A tryptophan on a beta strand is the landmark of this site, which also takes in helices bearing leucines and loops rich in basic residues. The target is a rhodanese domain-containing protein from Fistulifera solaris, possibly just one domain of it, and the binder is a nanobody.

Target sequence: MMTTRTIQEDAILATPEEIRTLLAKDNTVILDVRGPEEILETGYLKTKRPSEKRPHRWIQLACTRTEASLLELTMDSLFDTKDQPILIHCKSGKRASLAKRVLEKAGYTNVWNAGGWNDVEPFVVKE

Starting nanobody: EVQLVESGGGVVQPGGSLRLSCVASRILSIFDVMAWYRQTPGNQRDWLATIFPLDTTAYADSVKGRFTVSRDNAKNTVYLQMNSLRPEDTALYYCRDVSHDYWGQGTLVTVSS

The predicted pose of the binder on its target:
């Protein structure tokens, strides 16, 4: 019988400390797998790279909980290397979970599910 | 470093049309998120339109139906087609590379009779 830790491990969400560590790296790419309407409603994860005054690269590419075909077809053109840190989020983390599995199956080794907007919103850089 | 250069601004009568161009110094792809903003004196920049991966677009209510964002990646160019222009559309218009957070220097649009 499953436990709460088993459910957590299946979802495998980055902790706030892990997110902070990833955002301390200049080459981390943020992958937002929400649709455009969701982004217009909340904004997006605009951050600040430690070595520069500009945010981490931000990529939007919609996925669903069951379909990530567009990511699968295009991922090699989106990212620089297979070990590049990739921080994925969506509204609640479930679409990001599929995106993470697709990338990992394709050999990406540094892929993190940051959960949903509520999990990443604290890291948004305010003007 | 990426440079964005807007052009196509000018003086036009109310009801007229203009097409703005934004040429990037880097190769653009269908996965880049690009946007247009405008600014009037004494105010913050207002978001107008965004073009998302695979040319999905979104617009501010104030310009929906009148403005169209598009791109030609072979020319590293993003366009803003502005129709049915009004005096309140008078502003400095900026292109933005949202994915990399670069801004252009702006092109001036004046709508007056």
């Amino acid at each position: 019988m499953m436990t709460t830790r088993t459910i957590q491990e299946d979802a495998i969400l980055a902790t706030p400390e892990e997110i902070r560590t990833l955002l301390a790296k200049d080459n981390t790419v943020i992958l937002d797998v929400r649709g455009p309407e969701e982004i217009l409603e909340t904004g997006y994860l605009k951050t600040k790279r430690p070595s520069e005054k500009r945010p981490h690269r931000w990529i939007q590419l919609a996925c669903t909980r069951t379909e990530a075909s567009l990511l699968e077809l295009t991922m090699d053109s989106l990212f620089d290397t297979k070990d590049q840190p990739i921080l994925i989020h969506c509204k609640s983390g479930k679409r990001a979970s599929l995106a993470k599995r697709v990338l990992e199956k394709a050999g990406y080794t540094n892929v993190w599910n940051a959960g949903g907007w509520n999990d990443v919103e604290p890291f948004v850089v305010k003007e | 470093e990426v440079q964005l250069v807007e052009s196509g601004g000018g003086v036009v009568q109310p009801g007229g049309s203009l097409r703005l161009s934004c040429v990037a110094s880097r190769i653009l792809s269908i996965f880049d998120v690009m946007a247009w903003y405008r600014q009037t004196p004494g105010n913050q920049r207002d978001w107008l339109a965004t073009i998302f991966p695979l040319d999905t677009t979104a617009y501010a209510d104030s310009v929906k139906g009148r403005f169209t964002v598009s791109r030609d990646n072979a020319k590293n160019t993003v366009y803003l087609q502005m129709n049915s222009l009004r005096p309140e559309d008078t502003a400095l218009y900026y292109c933005r590379d949202v994915s990399h957070d670069y801004w252009g220097q702006g092109t001036l649009v004046t709508v007056s009779s």

Every structure and outcome here comes from computational prediction rather than measurement. Numbering runs sequentially along each chain, not by an antibody scheme. Each round makes replacements in the reference, the best design so far, and is judged against it.

Problem. Binder F31, in CDR1, rests against target L61, T74 and L78. If we make F31->T, do we lose predicted affinity?

Solution. No, we gain a great deal in the prediction, and this design becomes the reference. T31 reaches the same residues, and binder P53 now also meets target L61. The smaller side chain may let the neighbouring loop settle closer.

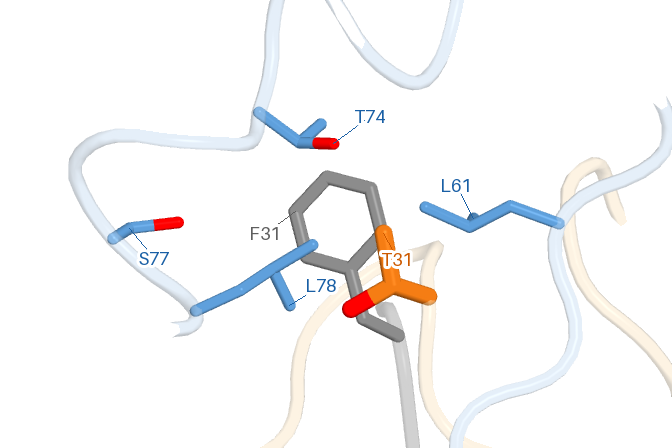
F31->T, with the old side chain gray, the new one orange, and target L61, T74, S77 and L78 blue. Dashes in these pictures mark polar contacts in a single prediction; the discussion ignores those that don't recur across predictions.

Problem. Binder F52, in CDR2, lies against target P36 and I39. If the binder carried F52->I, would its modelled binding get stronger?

Solution. No, it is predicted to weaken sharply. The variant has no reliable placement on the target. Isoleucine is also hydrophobic, so this helix probably calls for the breadth or flatness of the ring.

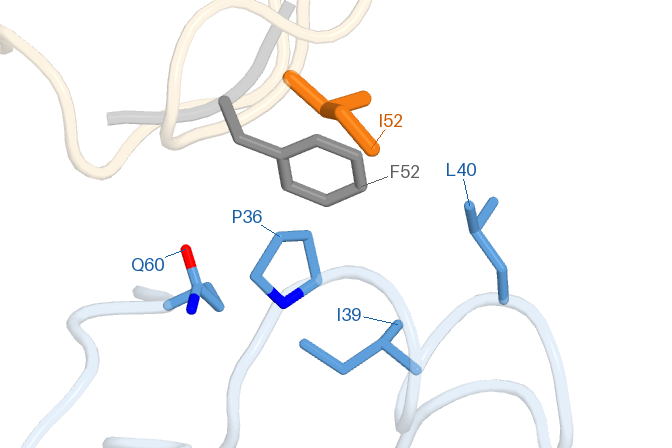
F52->I beside target P36, I39, L40 and Q60.

Problem. Binder S99, in CDR3, pairs backbone to backbone with target W58 and also hydrogen-bonds to that backbone through its side chain. Tell me whether the S99->L variant gains or loses predicted affinity.

Solution. It loses much of its predicted affinity, and no dependable complex emerges. Leucine's side chain cannot hydrogen-bond, and its bulk may obstruct the backbone pairing.

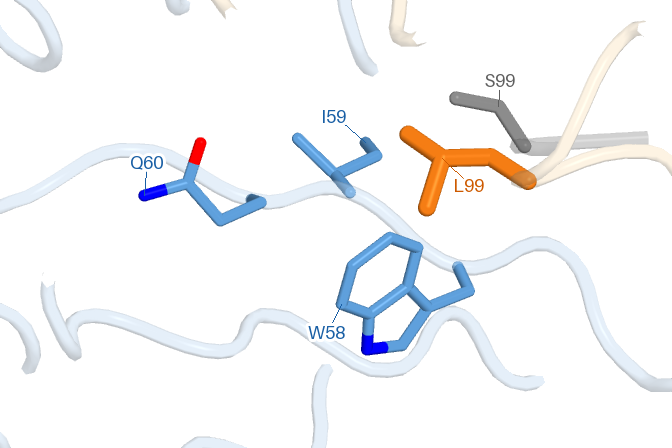
S99->L laid onto the reference pose, with target W58, I59 and Q60.

Problem. Binder Y102, in CDR3, lies against target R54 and hydrogen-bonds to it. If we make Y102->N, do we lose predicted affinity?

Solution. Yes, computed affinity falls. N102 keeps a hydrogen bond to R54 but gives up the packing, which suggests that the ring's contact with the arginine has value of its own.

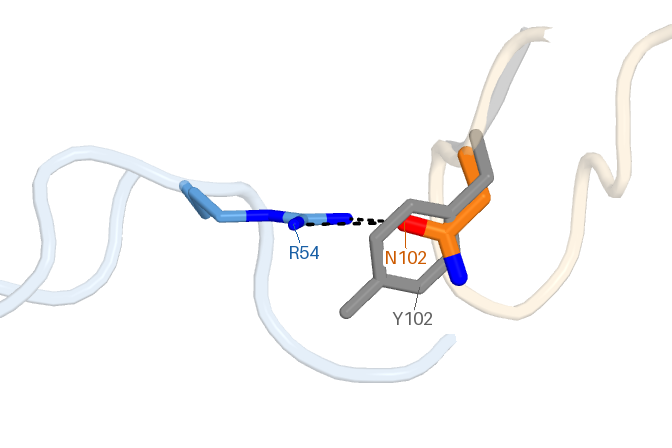
Y102->N next to target R54.

Problem. Binder V33, in CDR1, presses on target W58. With V33->A, would modelled binding get stronger?

Solution. No, it is expected to be far weaker, and the binder's position becomes uncertain. Alanine presumably falls short of the tryptophan ring that valine's methyl groups reach.

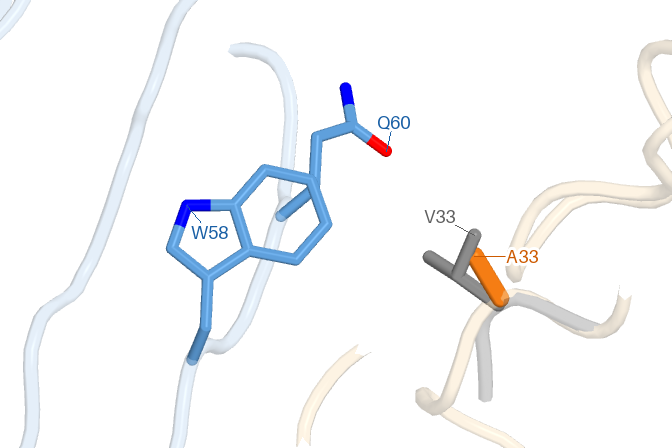
V33->A laid onto the reference pose, with target W58 and Q60.

Problem. Binder D101, in CDR3, forms a salt bridge with target K46 and touches P55. Tell me whether D101->W gains or loses predicted affinity.

Solution. It loses heavily in the prediction. W101 lies against target Y44, K46 and P55, but the salt bridge is gone and the binder shifts. The added surface apparently cannot make up for the lost charge pair and the displacement.

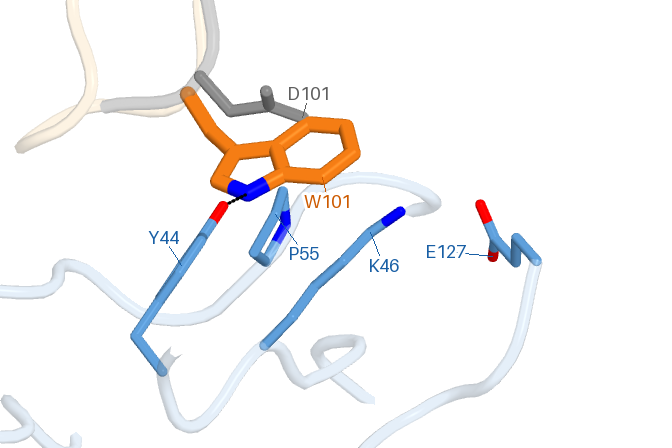
D101->W among target Y44, K46, P55 and E127.

Problem. Binder P53, in CDR2, sits against target Q60 and L61. If we make P53->G, do we lose predicted affinity?

Solution. Yes, computed affinity falls steeply, with no trustworthy bound arrangement. Glycine removes the ring that meets the strand and probably loosens a loop that proline restrains.

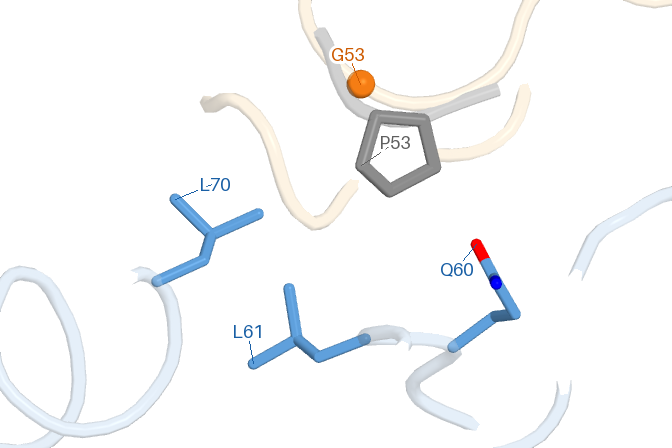
P53->G laid onto the reference pose, with target Q60, L61 and L70.

Problem. Binder I30, in CDR1, grazes target L70, while binder R96, in CDR3, hydrogen-bonds to target Y44 near the like charge of K46. Would I30->S together with R96->I strengthen modelled binding?

Solution. No, it is predicted to weaken greatly, and the binder cannot be placed with confidence. Losing the bond to Y44 may outweigh any relief of charge repulsion, but this round cannot separate the two replacements.

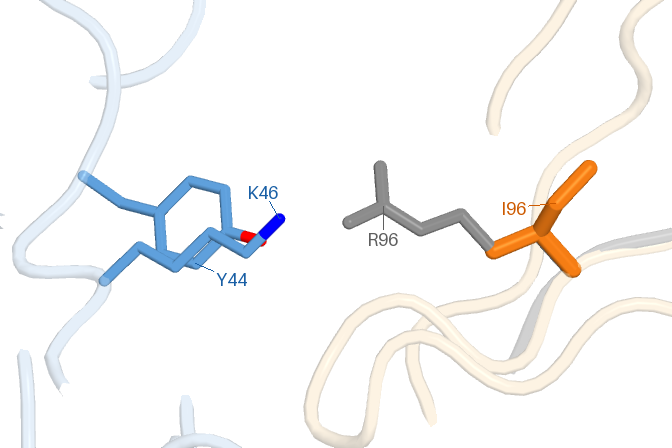
R96->I laid onto the reference pose, with target Y44 and K46.

Problem. Binder S99 hydrogen-bonds to the backbone of target W58. Tell me whether S99->R gains or loses predicted affinity.

Solution. It loses predicted affinity by a wide margin and leaves no credible pose to inspect. Arginine can donate hydrogen bonds, but it is probably too long for this spot, and its charge may be unwelcome near the target's basic loop.

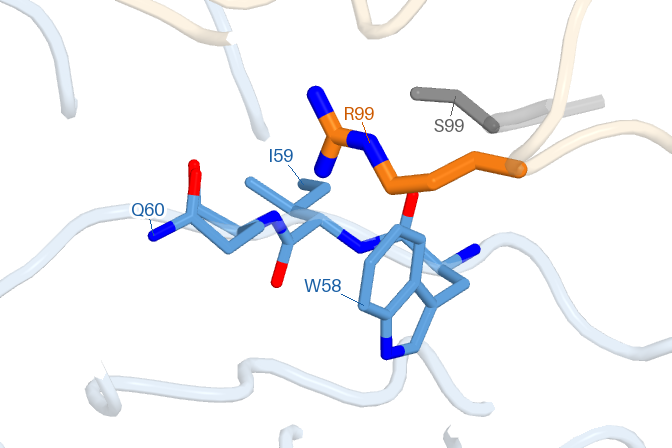
S99->R laid onto the reference pose, with target W58, I59 and Q60.

Problem. Binder V33 makes nonpolar contact with target W58. If we make V33->S, do we lose predicted affinity?

Solution. Yes, computed affinity drops sharply, and the docking is unresolved. Serine and alanine are both smaller than valine, so both results point to a need for enough hydrophobic bulk against the tryptophan.

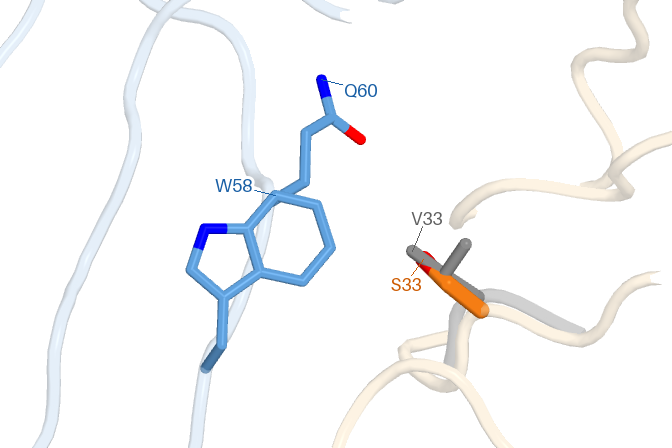
V33->S beside target W58 and Q60.

Problem. Binder H100, in CDR3, leans on target R57 and has a backbone hydrogen bond to R54. If the binder carried H100->Y, would its modelled binding get stronger?

Solution. Yes, it is predicted to strengthen, and Y100 joins T31 in the reference. The tyrosine still leans on R57 and now hydrogen-bonds to it instead of R54. A larger ring with a hydroxyl plausibly suits arginine's long, polar-tipped side chain.

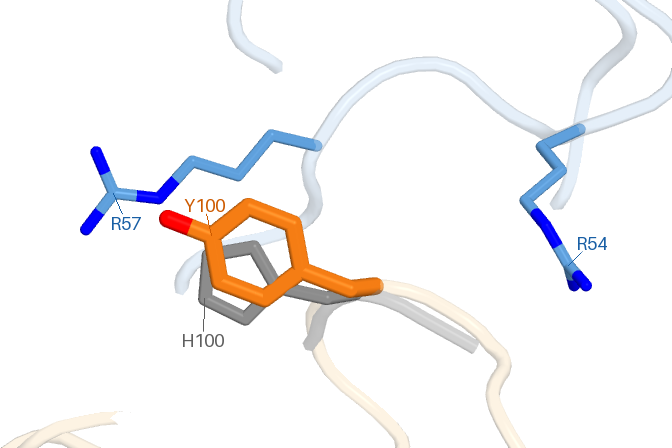
H100->Y with target R54 and R57.

Problem. In this reference, binder P53 still contacts target Q60 and L61. Tell me whether P53->G gains or loses predicted affinity with Y100 present.

Solution. It again suffers a large predicted loss. G53 makes no lasting contact, and although binder F52 picks up target Q60, binder T31 leaves target T74. Proline seems to help position its neighbours as well as touching the strand.

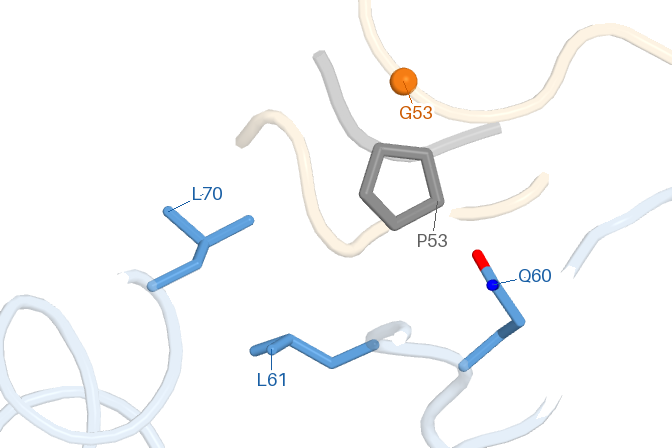
P53->G near target Q60, L61 and L70.

Problem. Binder S99 bonds to the backbone of target W58, and binder Y100 lies along target R57 and bonds to it. If we make S99->G and Y100->S, do we lose predicted affinity?

Solution. Yes, computed affinity falls. G99 retains only the backbone pairing, S100 merely brushes target R54 and P55, and binder Y102 loses its hydrogen bond to R54. Either trimmed side chain, or both, could be responsible.

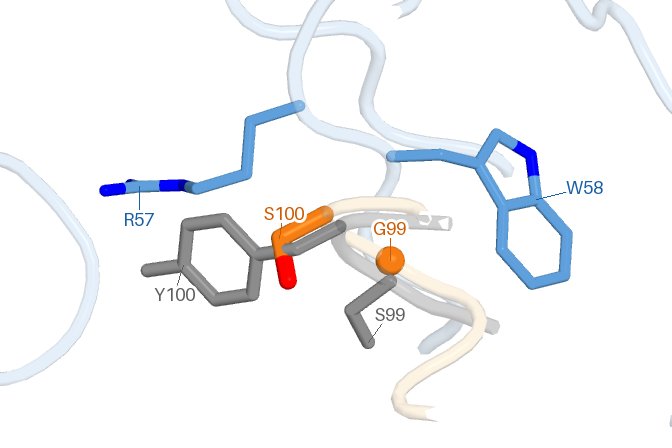
S99->G and Y100->S with target R57 and W58.

Problem. The ring of binder P53 meets target Q60 and L61. With P53->H, would modelled binding get stronger?

Solution. No, it is expected to be much weaker. H53 keeps those contacts, reaches target A62, and hydrogen-bonds to Q60 and the A62 backbone, while binder T31 loses target T74. The contacts alone do not explain so large a drop; proline's hold on the loop shape may be what is missing.

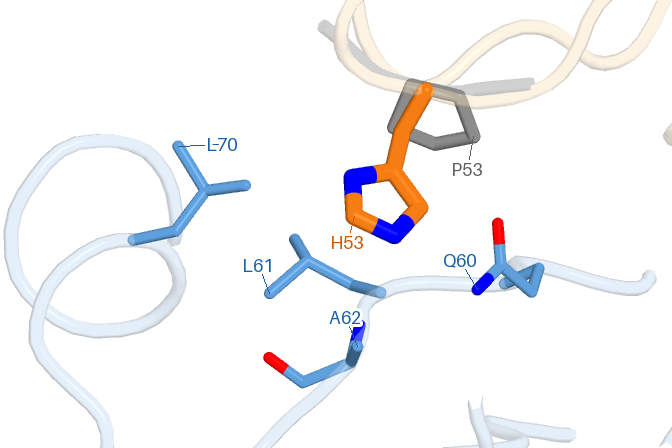
P53->H among target Q60, L61, A62 and L70.

Problem. Binder T56, in CDR2, only skims target P36, and binder S99 bonds to the backbone of target W58. Tell me whether T56->F with S99->N gains or loses predicted affinity.

Solution. It gains predicted affinity, and both replacements enter the reference. F56 covers target P36 and E37, binder F52 adds target L40, and N99 preserves serine's hydrogen bonds. Binder T31 does lose target L78, and binder Y102 its bond to target R54. Fuller packing on the helix is a plausible cause of the gain, though neither replacement is tested alone.

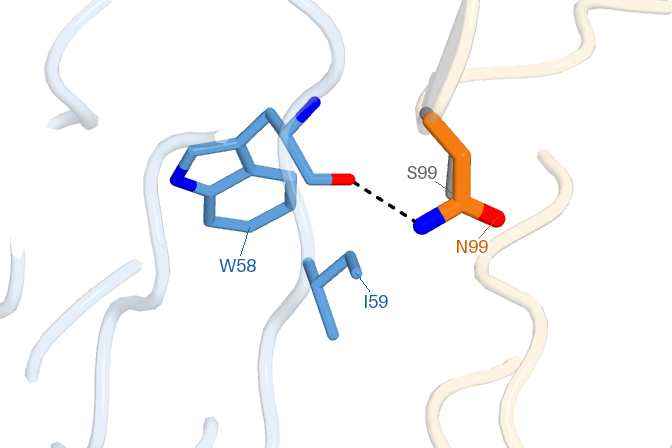
S99->N beside target W58 and I59.

Problem. Binder L54, in CDR2, touches target L70, and binder N99 bonds to the backbone of target W58. If we make L54->Y and N99->T, do we lose predicted affinity?

Solution. Yes, computed affinity falls a long way, so the reference stands. Y54 still touches L70. T99 keeps the backbone pairing and meets target R57 but lacks the side-chain bond to W58, and binder T31 loses target L61. The missing bond or tyrosine's extra bulk may be the cause, and their effects cannot be told apart.

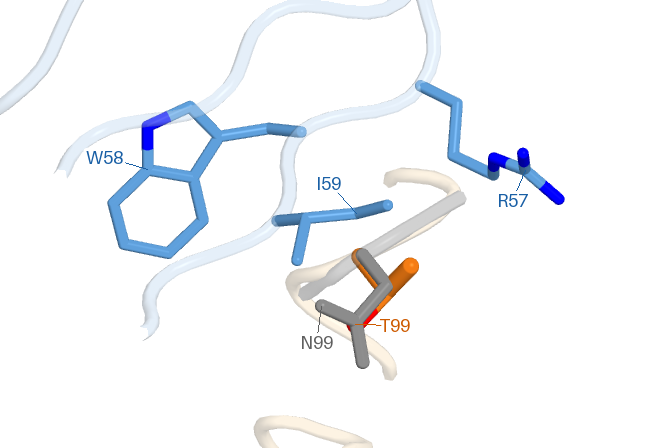
N99->T with target R57, W58 and I59.

The best design overall carries F31->T, T56->F, S99->N and H100->Y. It is predicted to bind far better than the starting nanobody, and its interface is modelled with confidence.

Final nanobody: EVQLVESGGGVVQPGGSLRLSCVASRILSITDVMAWYRQTPGNQRDWLATIFPLDFTAYADSVKGRFTVSRDNAKNTVYLQMNSLRPEDTALYYCRDVNYDYWGQGTLVTVSS

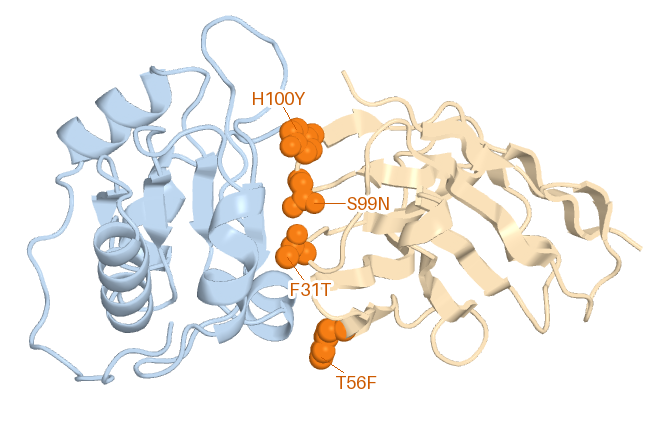
The final complex, with the target pale blue, the binder pale orange, and the side chains that differ from the start as orange spheres.

The predictions favor a binder built around target W58, with binder V33 and V98 against that residue and position 99 paired with its backbone. A short polar side chain that also bonds to that backbone, serine or asparagine, suits 99. Along the target's loops, they favor binder D101 opposite K46 and tyrosines at binder 100 and 102 against R57 and R54. Binder R96 keeps its bond to target Y44, though its own contribution is not isolated.

Elsewhere they favor threonine over phenylalanine at binder 31, proline at 53, and an aromatic ring at 52, probably also at 56, against the target helix running from P36 to L40. They disfavor shrinking binder V33, placing leucine or arginine at 99, trading the salt bridge at 101 for bulk, and removing the rings at 52 and 102. They also count against replacing P53, even with a residue that makes more contacts.